# An antibody Fv against a PPOX class probable F420-dependent enzyme

The target was a PPOX class probable F420-dependent enzyme from Actinomycetes.

Target sequence, whose residues are cited without a prefix: MTADDRHLAFLAEHRWGVLATVKRDGRPQLSNVGYAYDPAQRLFRVSVTADRAKTRNLLADPRVTLHVSSPDFWSWVAVEGTAELTPVAADPHDATVDELVAYYRGVSGEHEDWDDYRRAMVADRRLVVRFAPTHTYGQLSG

Starting binder, with heavy (H:) and light (L:) chains each numbered sequentially: VH: QVQLVQSGAEVKKPGASVKVSCKAFGYYMFQGHNHWVRQAPGQGLEWVGWIDGFIGTKRYAQKFQGRVTMTRDTSISTAYMELSRLRSDDTAVYYCARYRDRDGKISASWGQGTMVTVSS VL: DIQMTQSPSSVSASVGDRVTIACQASQYISDNLNWYQQRPGKAPQLLIYKASTLQSGVPSRFSGSGSGTDFTLTINSLQPEDFATYYCQQRYKGTRTFGGGTKLEIK

Computed backbone of the complex, before any changes:
């Protein structure tokens, strides 16, 4: 089992991390995010809104890093990738909202009212940031 | 397993408001839905509404529309239910309940209940 | 809102008996029905979800059946701890509605 495999297994067991995007001046912008990782596709997904700074940063520079720590802080993994952005949710049944449903299932499980969720995604102008892992590094205890 | 701990009993006059809190332990509140369910003395269960802990959307039972507000503070894993313009028939135990369906497996937890008494 | 009619409102039974409790929805809800048990002075506990699936830790003497509008909870070979009030709850689309409850009392 490679170090990369152990890092990705750790990431598959968690749902919350810090997303770093690159600002125009090259400084990282950090925010707390929920993420869904699909091991079969080796694909990370994060829900964002169209009008947030991280979304604008990714349009200009698609490099992304996700940092995830264990609750006790002693295990952590960073994963790097190149972001691909979906169109902004425009209709409750468009492909972007279908992917936002898949994202929510990955982070939280079933929604109590999927029709309401779909309408909220359009109202919030949500979209999905996808990235495949290109590099991982970290420290796993034990 | 998520443990839910609710705020203490409240005594209110008609026309006032009450705000009940529900703190989740074990996982952050935003990993599921928080429901509020009430039970008047000697009566059955009555669903008040839910709030999505993750995105903050909510649904209220029609009976409570316009009088109930559900909120959450994800930084302290706490959900709130506020009921306004109280009447004597709002006297009940108010339960918070967390319900999460993940891949067909249900995580369901209930708070201990909060007695709200509305008396003139 | 969807109405849930539960019957009987109470039933007296002895340890070892088989008891059946019925729940009817005012409209089609597929299998989106849960059953809860509530002991006196306690919060409710989930017994059955999706009409027929037992929650983890629930004894196999409990079973649920039905789909559409008509649902049944059956308790085979009652035990002393089963004397409680039972509620059905619809979970169809975005609303939730409880039935009126069935109080199961020792004979």

All structures and effects on binding described here were computed, not measured.

## The second and third heavy-chain loops

In trial 1, H:D52P, H:R100Y and H:R102L made the predicted interaction much weaker than that of the starting design. H:Asp52 had hydrogen-bonded to Tyr104 and His111, and the two arginines to the backbone from Gly106 to Ser108. Proline and leucine lack hydrogen-bonding side chains, a possible cause, but the variant could not be placed reliably.

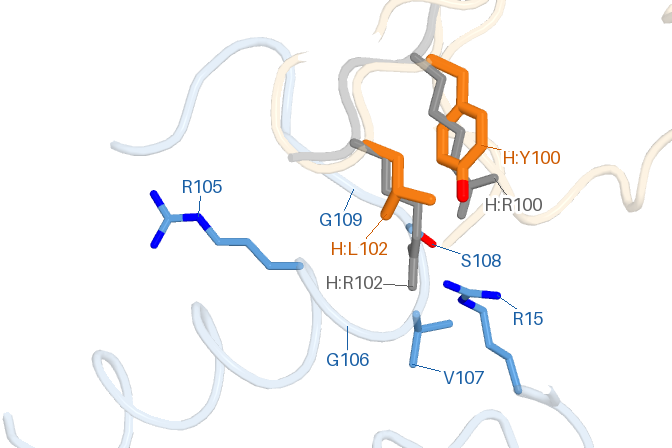
H:R102L and H:R100Y near Arg15 and Arg105 to Gly109, with old side chains gray, new ones orange and target residues blue. Only one of the repeated predictions is pictured each time, with dashes for its possible hydrogen bonds; the description keeps to bonds found in a majority of the models.

Grafting H:D52G, H:T57P and H:R100G onto the running best, still the starting design, greatly loosened its modelled grip in trial 2. H:Thr57 had only grazed the target, whereas the glycines removed hydrogen-bonding side chains and probably made both loops more flexible. No dependable structure emerged.

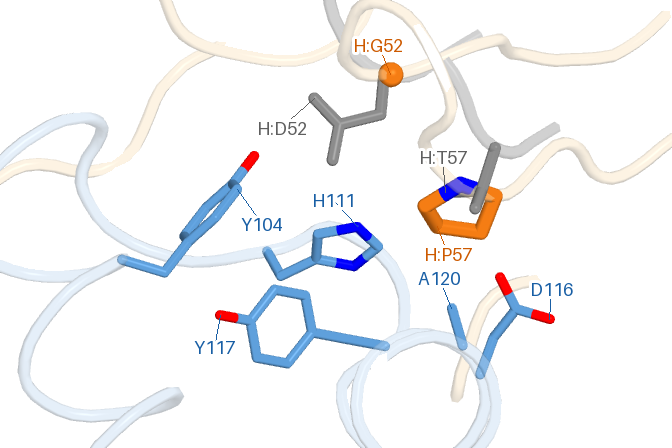
H:T57P and H:D52G, laid onto the earlier pose, near Tyr104, His111 and Asp116.

Predicted affinity fell sharply following H:R59H, H:D101K and H:R102W in trial 3. H:Arg59 had formed a salt bridge with Asp113, which the shorter, mostly neutral histidine would struggle to keep. H:Asp101 had paired backbone to backbone with Glu110, and H:Arg102 had bonded to Gly106 and Val107. The new contacts remained uncertain.

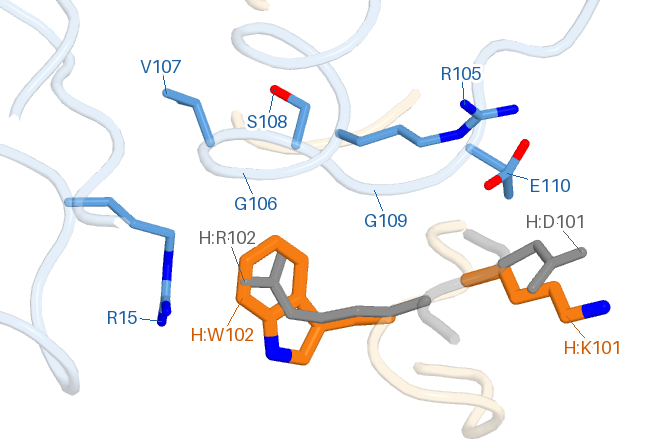
H:R102W and H:D101K beside Arg15 and Arg105 to Glu110.

## Around Trp16 and Glu112

Relative to the running best, H:F30Q, H:Q31E and H:F54L strengthened the computed interaction in trial 4. All three positions stayed against Trp16. H:Glu31 added a hydrogen bond to it and a salt bridge with Arg15, and the backbone of H:Gln30 bonded to Ser108. The smaller H:Leu54 kept Tyr104 and Val107 but lost Tyr103. The new polar contacts plausibly outweighed the backbone bonds that H:Arg100 gave up, and all three swaps were carried forward.

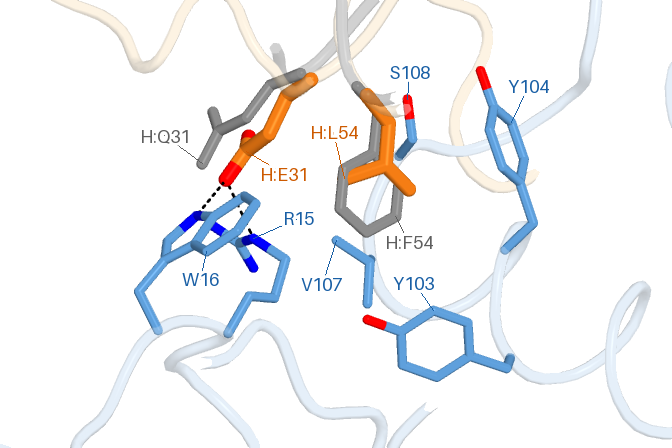
H:F54L and H:Q31E among Arg15, Trp16, Tyr104 and Val107.

Adding H:H33A, H:H35R, H:D52F and L:R96Q in trial 5 loosened the predicted grip severely. Both histidines and L:Arg96 had converged on Glu112, the arginine through a salt bridge, while H:Asp52 had held Tyr104 and His111. No convincing complex was found, perhaps because this polar network could not absorb so many changes of size and charge.

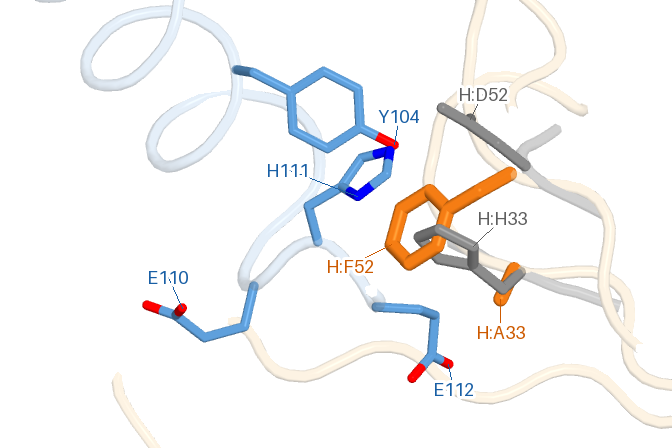
H:D52F and H:H33A near Tyr104, His111 and Glu112.

Expected affinity dropped steeply after H:E31D, H:H35K, H:R102D and L:G94Y in trial 6. The binder adopted a different pose, in which H:Asp31 paired with the target's Arg52 and Arg126 instead of Arg15, and H:Asp102 lay against Arg52 and Ala53. H:Lys35 lost the histidine's bond to Glu112 and, like L:Tyr94, found no lasting partner. The redistributed charge may have disfavored the original site.

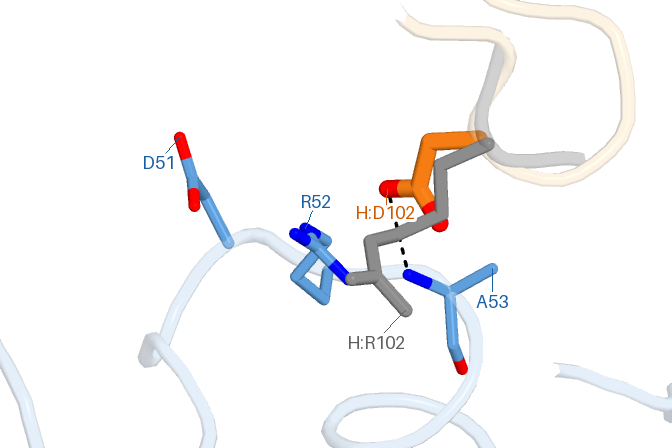
H:R102D, with the old binder laid onto the new pose, beside the target's Asp51, Arg52 and Ala53.

In trial 7, H:Y99V, H:R102Y and L:K93S left the modelled interaction far weaker than that of the running best. H:Arg102 had rested on Arg15 and bonded to the backbone of Gly106 and Val107, whereas H:Tyr99 and L:Lys93 had merely brushed Glu112. Without a trustworthy pose, the cause remained open.

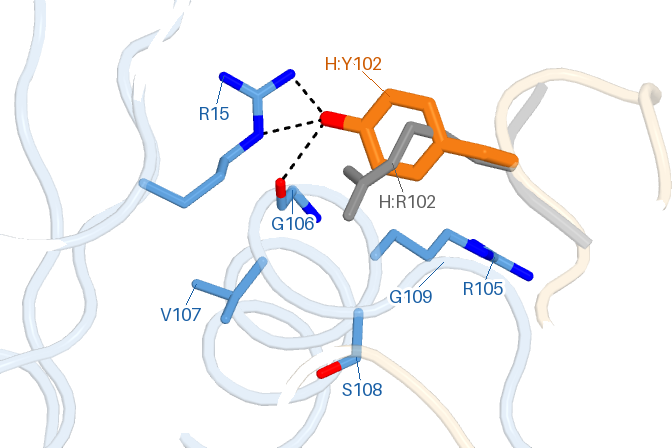
H:R102Y near Arg15, Gly106 and Val107.

## The Arg15 edge and the Tyr117 patch

Introducing H:Q30G, H:E31Q and H:I55F in trial 8 loosened the computed grip. H:Phe55 kept the isoleucine's contacts with Tyr117 and Met121 and also reached Tyr103, Tyr104 and Arg126. However, H:Gly30 no longer lay against Trp16, and the neutral H:Gln31 lost the salt bridge with Arg15. Those losses may have masked any benefit of the larger side chain.

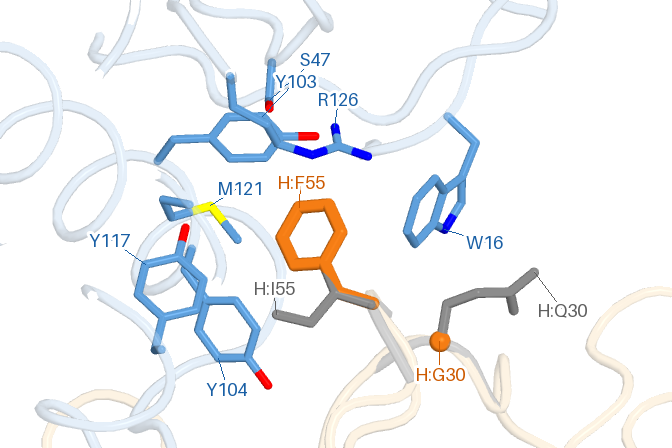
H:I55F and H:Q30G with Trp16, Tyr104, Tyr117 and Met121.

Predicted affinity was roughly maintained following H:E31Q, H:R100Y, L:K93S and L:R96K in trial 9. H:Gln31 lost the Arg15 salt bridge but bonded to the Val107 backbone. H:Tyr100 leaned on Ser108 as the arginine had, L:Ser93 remained peripheral, and L:Lys96 preserved the salt bridge with Glu112. The swaps appeared largely to conserve or trade contacts, and none was adopted.

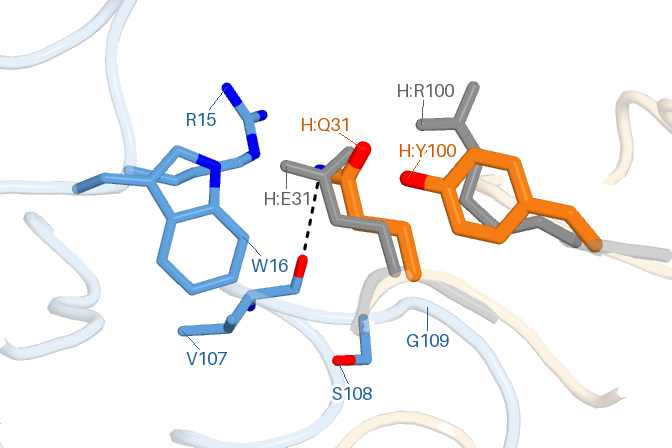
H:E31Q and H:R100Y near Arg15, Trp16, Val107 and Ser108.

Compared with the running best, H:Y28N, H:N34M and H:I55Y made the predicted interaction stronger in trial 10. H:Tyr55 extended the packing from Tyr117 and Met121 to Tyr104 and Arg126 and hydrogen-bonded to Ser47, although H:Asp52 lost its bond to His111. H:Asn28 still touched Trp16, and H:Met34, like its predecessor, made no persistent contact. An aromatic ring covering this largely hydrophobic patch was the likeliest explanation, though it was not tested alone. All three swaps were kept.

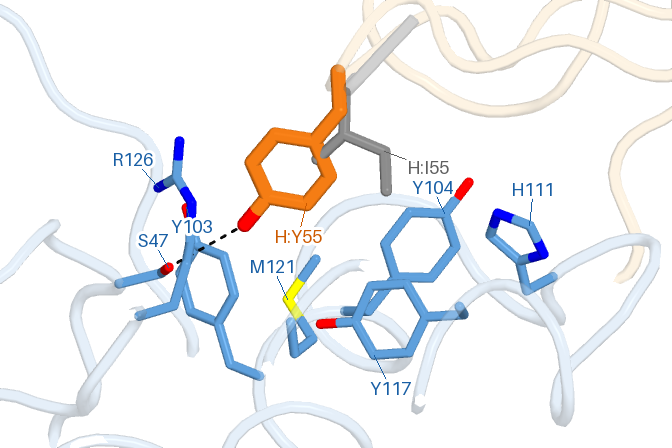
H:I55Y among Ser47, Tyr104, Tyr117, Met121 and Arg126.

## The third loops and their neighbors

Grafting H:N28F, H:Q30G and H:R102L onto the running best weakened its modelled grip in trial 11. H:Phe28 maintained contact with Trp16, but H:Gly30 retained only its backbone bond to Ser108. H:Leu102 scarcely reached the target, apparently surrendering the arginine's hydrogen bonds without supplying packing in return. The salt bridge between H:Glu31 and Arg15 also disappeared.

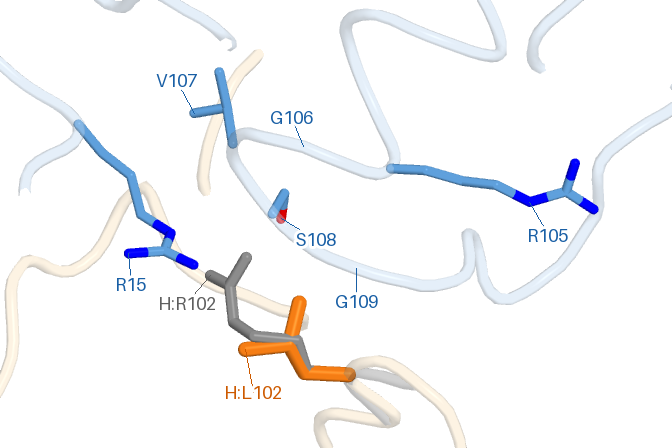
H:R102L beside Arg15, Arg105 and Gly109.

Computed affinity decreased greatly following H:Y99V, H:D103E and L:K93S in trial 12. None of these positions engaged the target closely before or after, so their contacts did not explain the result. Nearby, H:Arg100 and H:Arg102 lost their packing against Ser108 and Arg15, respectively. Since L:K93S had been tolerated in trial 9, one possible inference was that H:Tyr99 supported the loop's shape.

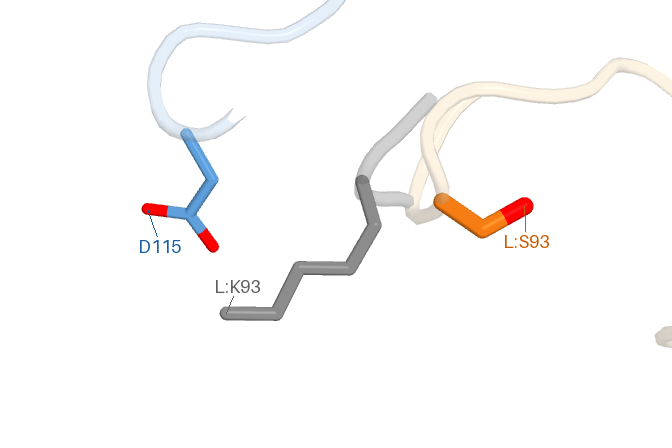
L:K93S near Asp115.

In trial 13, H:Y55F, H:T57S, H:R102F and L:R96K strengthened the expected interaction relative to the running best. H:Phe102 lay against Arg15, Gly106 and Gly109, replacing the arginine's backbone bonds and probably relieving its repulsion with Arg15. H:Phe55 lost the Ser47 bond but kept its packing, H:Ser57 remained marginal, and L:Lys96 held Glu112. Elsewhere, H:Asp52 regained its bond to His111 and H:Arg100 its bond to Val107, although Arg15 now lay near H:Arg100 and lost its bridge to H:Glu31. The four swaps were carried forward, their separate contributions unresolved.

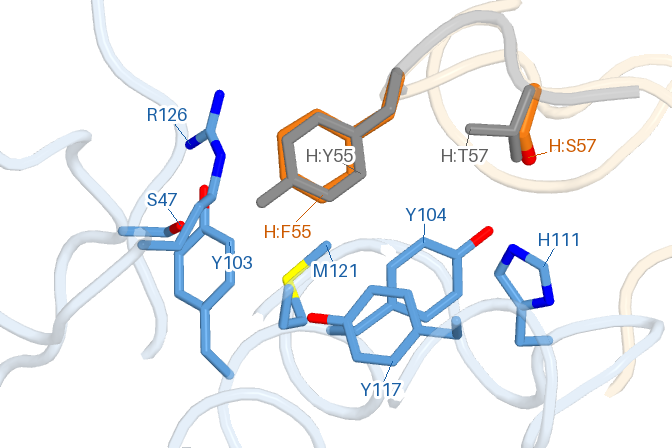
H:Y55F and H:T57S near Ser47, Tyr104, His111 and Tyr117.

Placing H:F55S, H:Y99F and L:K96D on the running best greatly loosened its predicted grip in trial 14. Serine removed the ring that had covered the Tyr117 patch, and aspartate put a negative charge where lysine had paired with Glu112. Either could have been costly, as could the loss of the H:Tyr99 hydroxyl, but the pose was too uncertain to interpret.

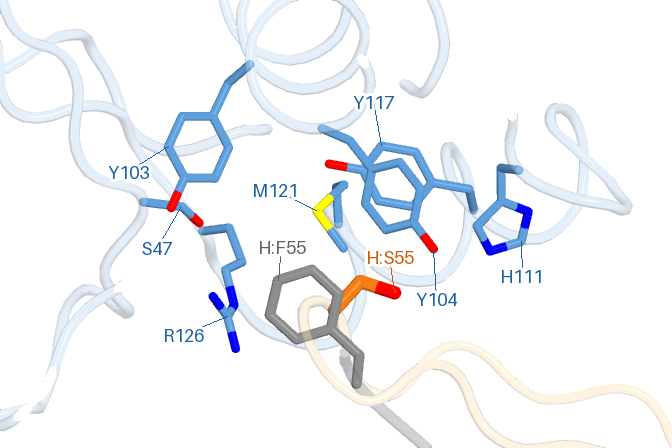
H:F55S with Tyr104, Tyr117, Met121 and Arg126.

## The interface as a whole

The best design came from trial 13 and also carried the swaps of trials 4 and 10. It was predicted to bind far better than the starting design, through a confidently modelled interface.

Final sequence: VH: QVQLVQSGAEVKKPGASVKVSCKAFGYNMQEGHMHWVRQAPGQGLEWVGWIDGLFGSKRYAQKFQGRVTMTRDTSISTAYMELSRLRSDDTAVYYCARYRDFDGKISASWGQGTMVTVSS VL: DIQMTQSPSSVSASVGDRVTIACQASQYISDNLNWYQQRPGKAPQLLIYKASTLQSGVPSRFSGSGSGTDFTLTINSLQPEDFATYYCQQRYKGTKTFGGGTKLEIK

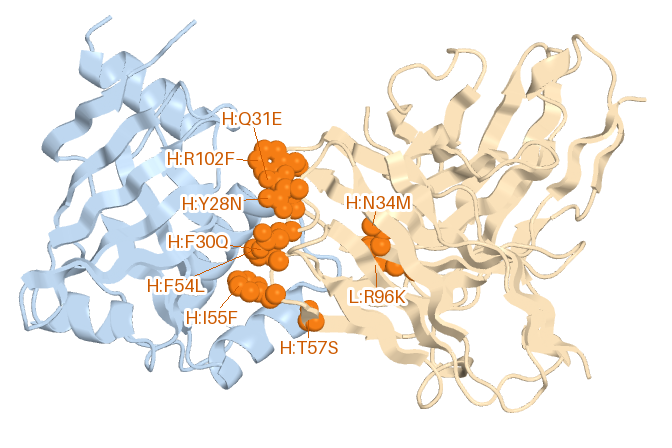
The final complex, with the target pale blue, the binder pale orange and side chains that differ from the start as orange spheres.

The predictions favored a polar, positively charged surround for the target's acidic stretch. H:His33, H:His35, L:Arg91 and a lysine or arginine at L:96 held Glu112, with H:Trp50 packed alongside, while H:Arg59 paired with Asp113 and L:Lys93 with Asp115. H:Asp52 bonded to Tyr104 and His111, and H:Arg100 and H:Asp101 to the target's backbone.

Around this core, the favored designs had an aromatic ring at H:55 for the Tyr117 patch and phenylalanine at H:102 beside Arg15. Trp16 was met by leucine at H:54 and polar side chains at H:28, H:30 and H:31. Although swaps were only tested in groups, the predictions argued against glycine at H:30, serine at H:55, valine at H:99, leucine at H:102, replacing H:Asp52, and placing a negative charge opposite Glu112.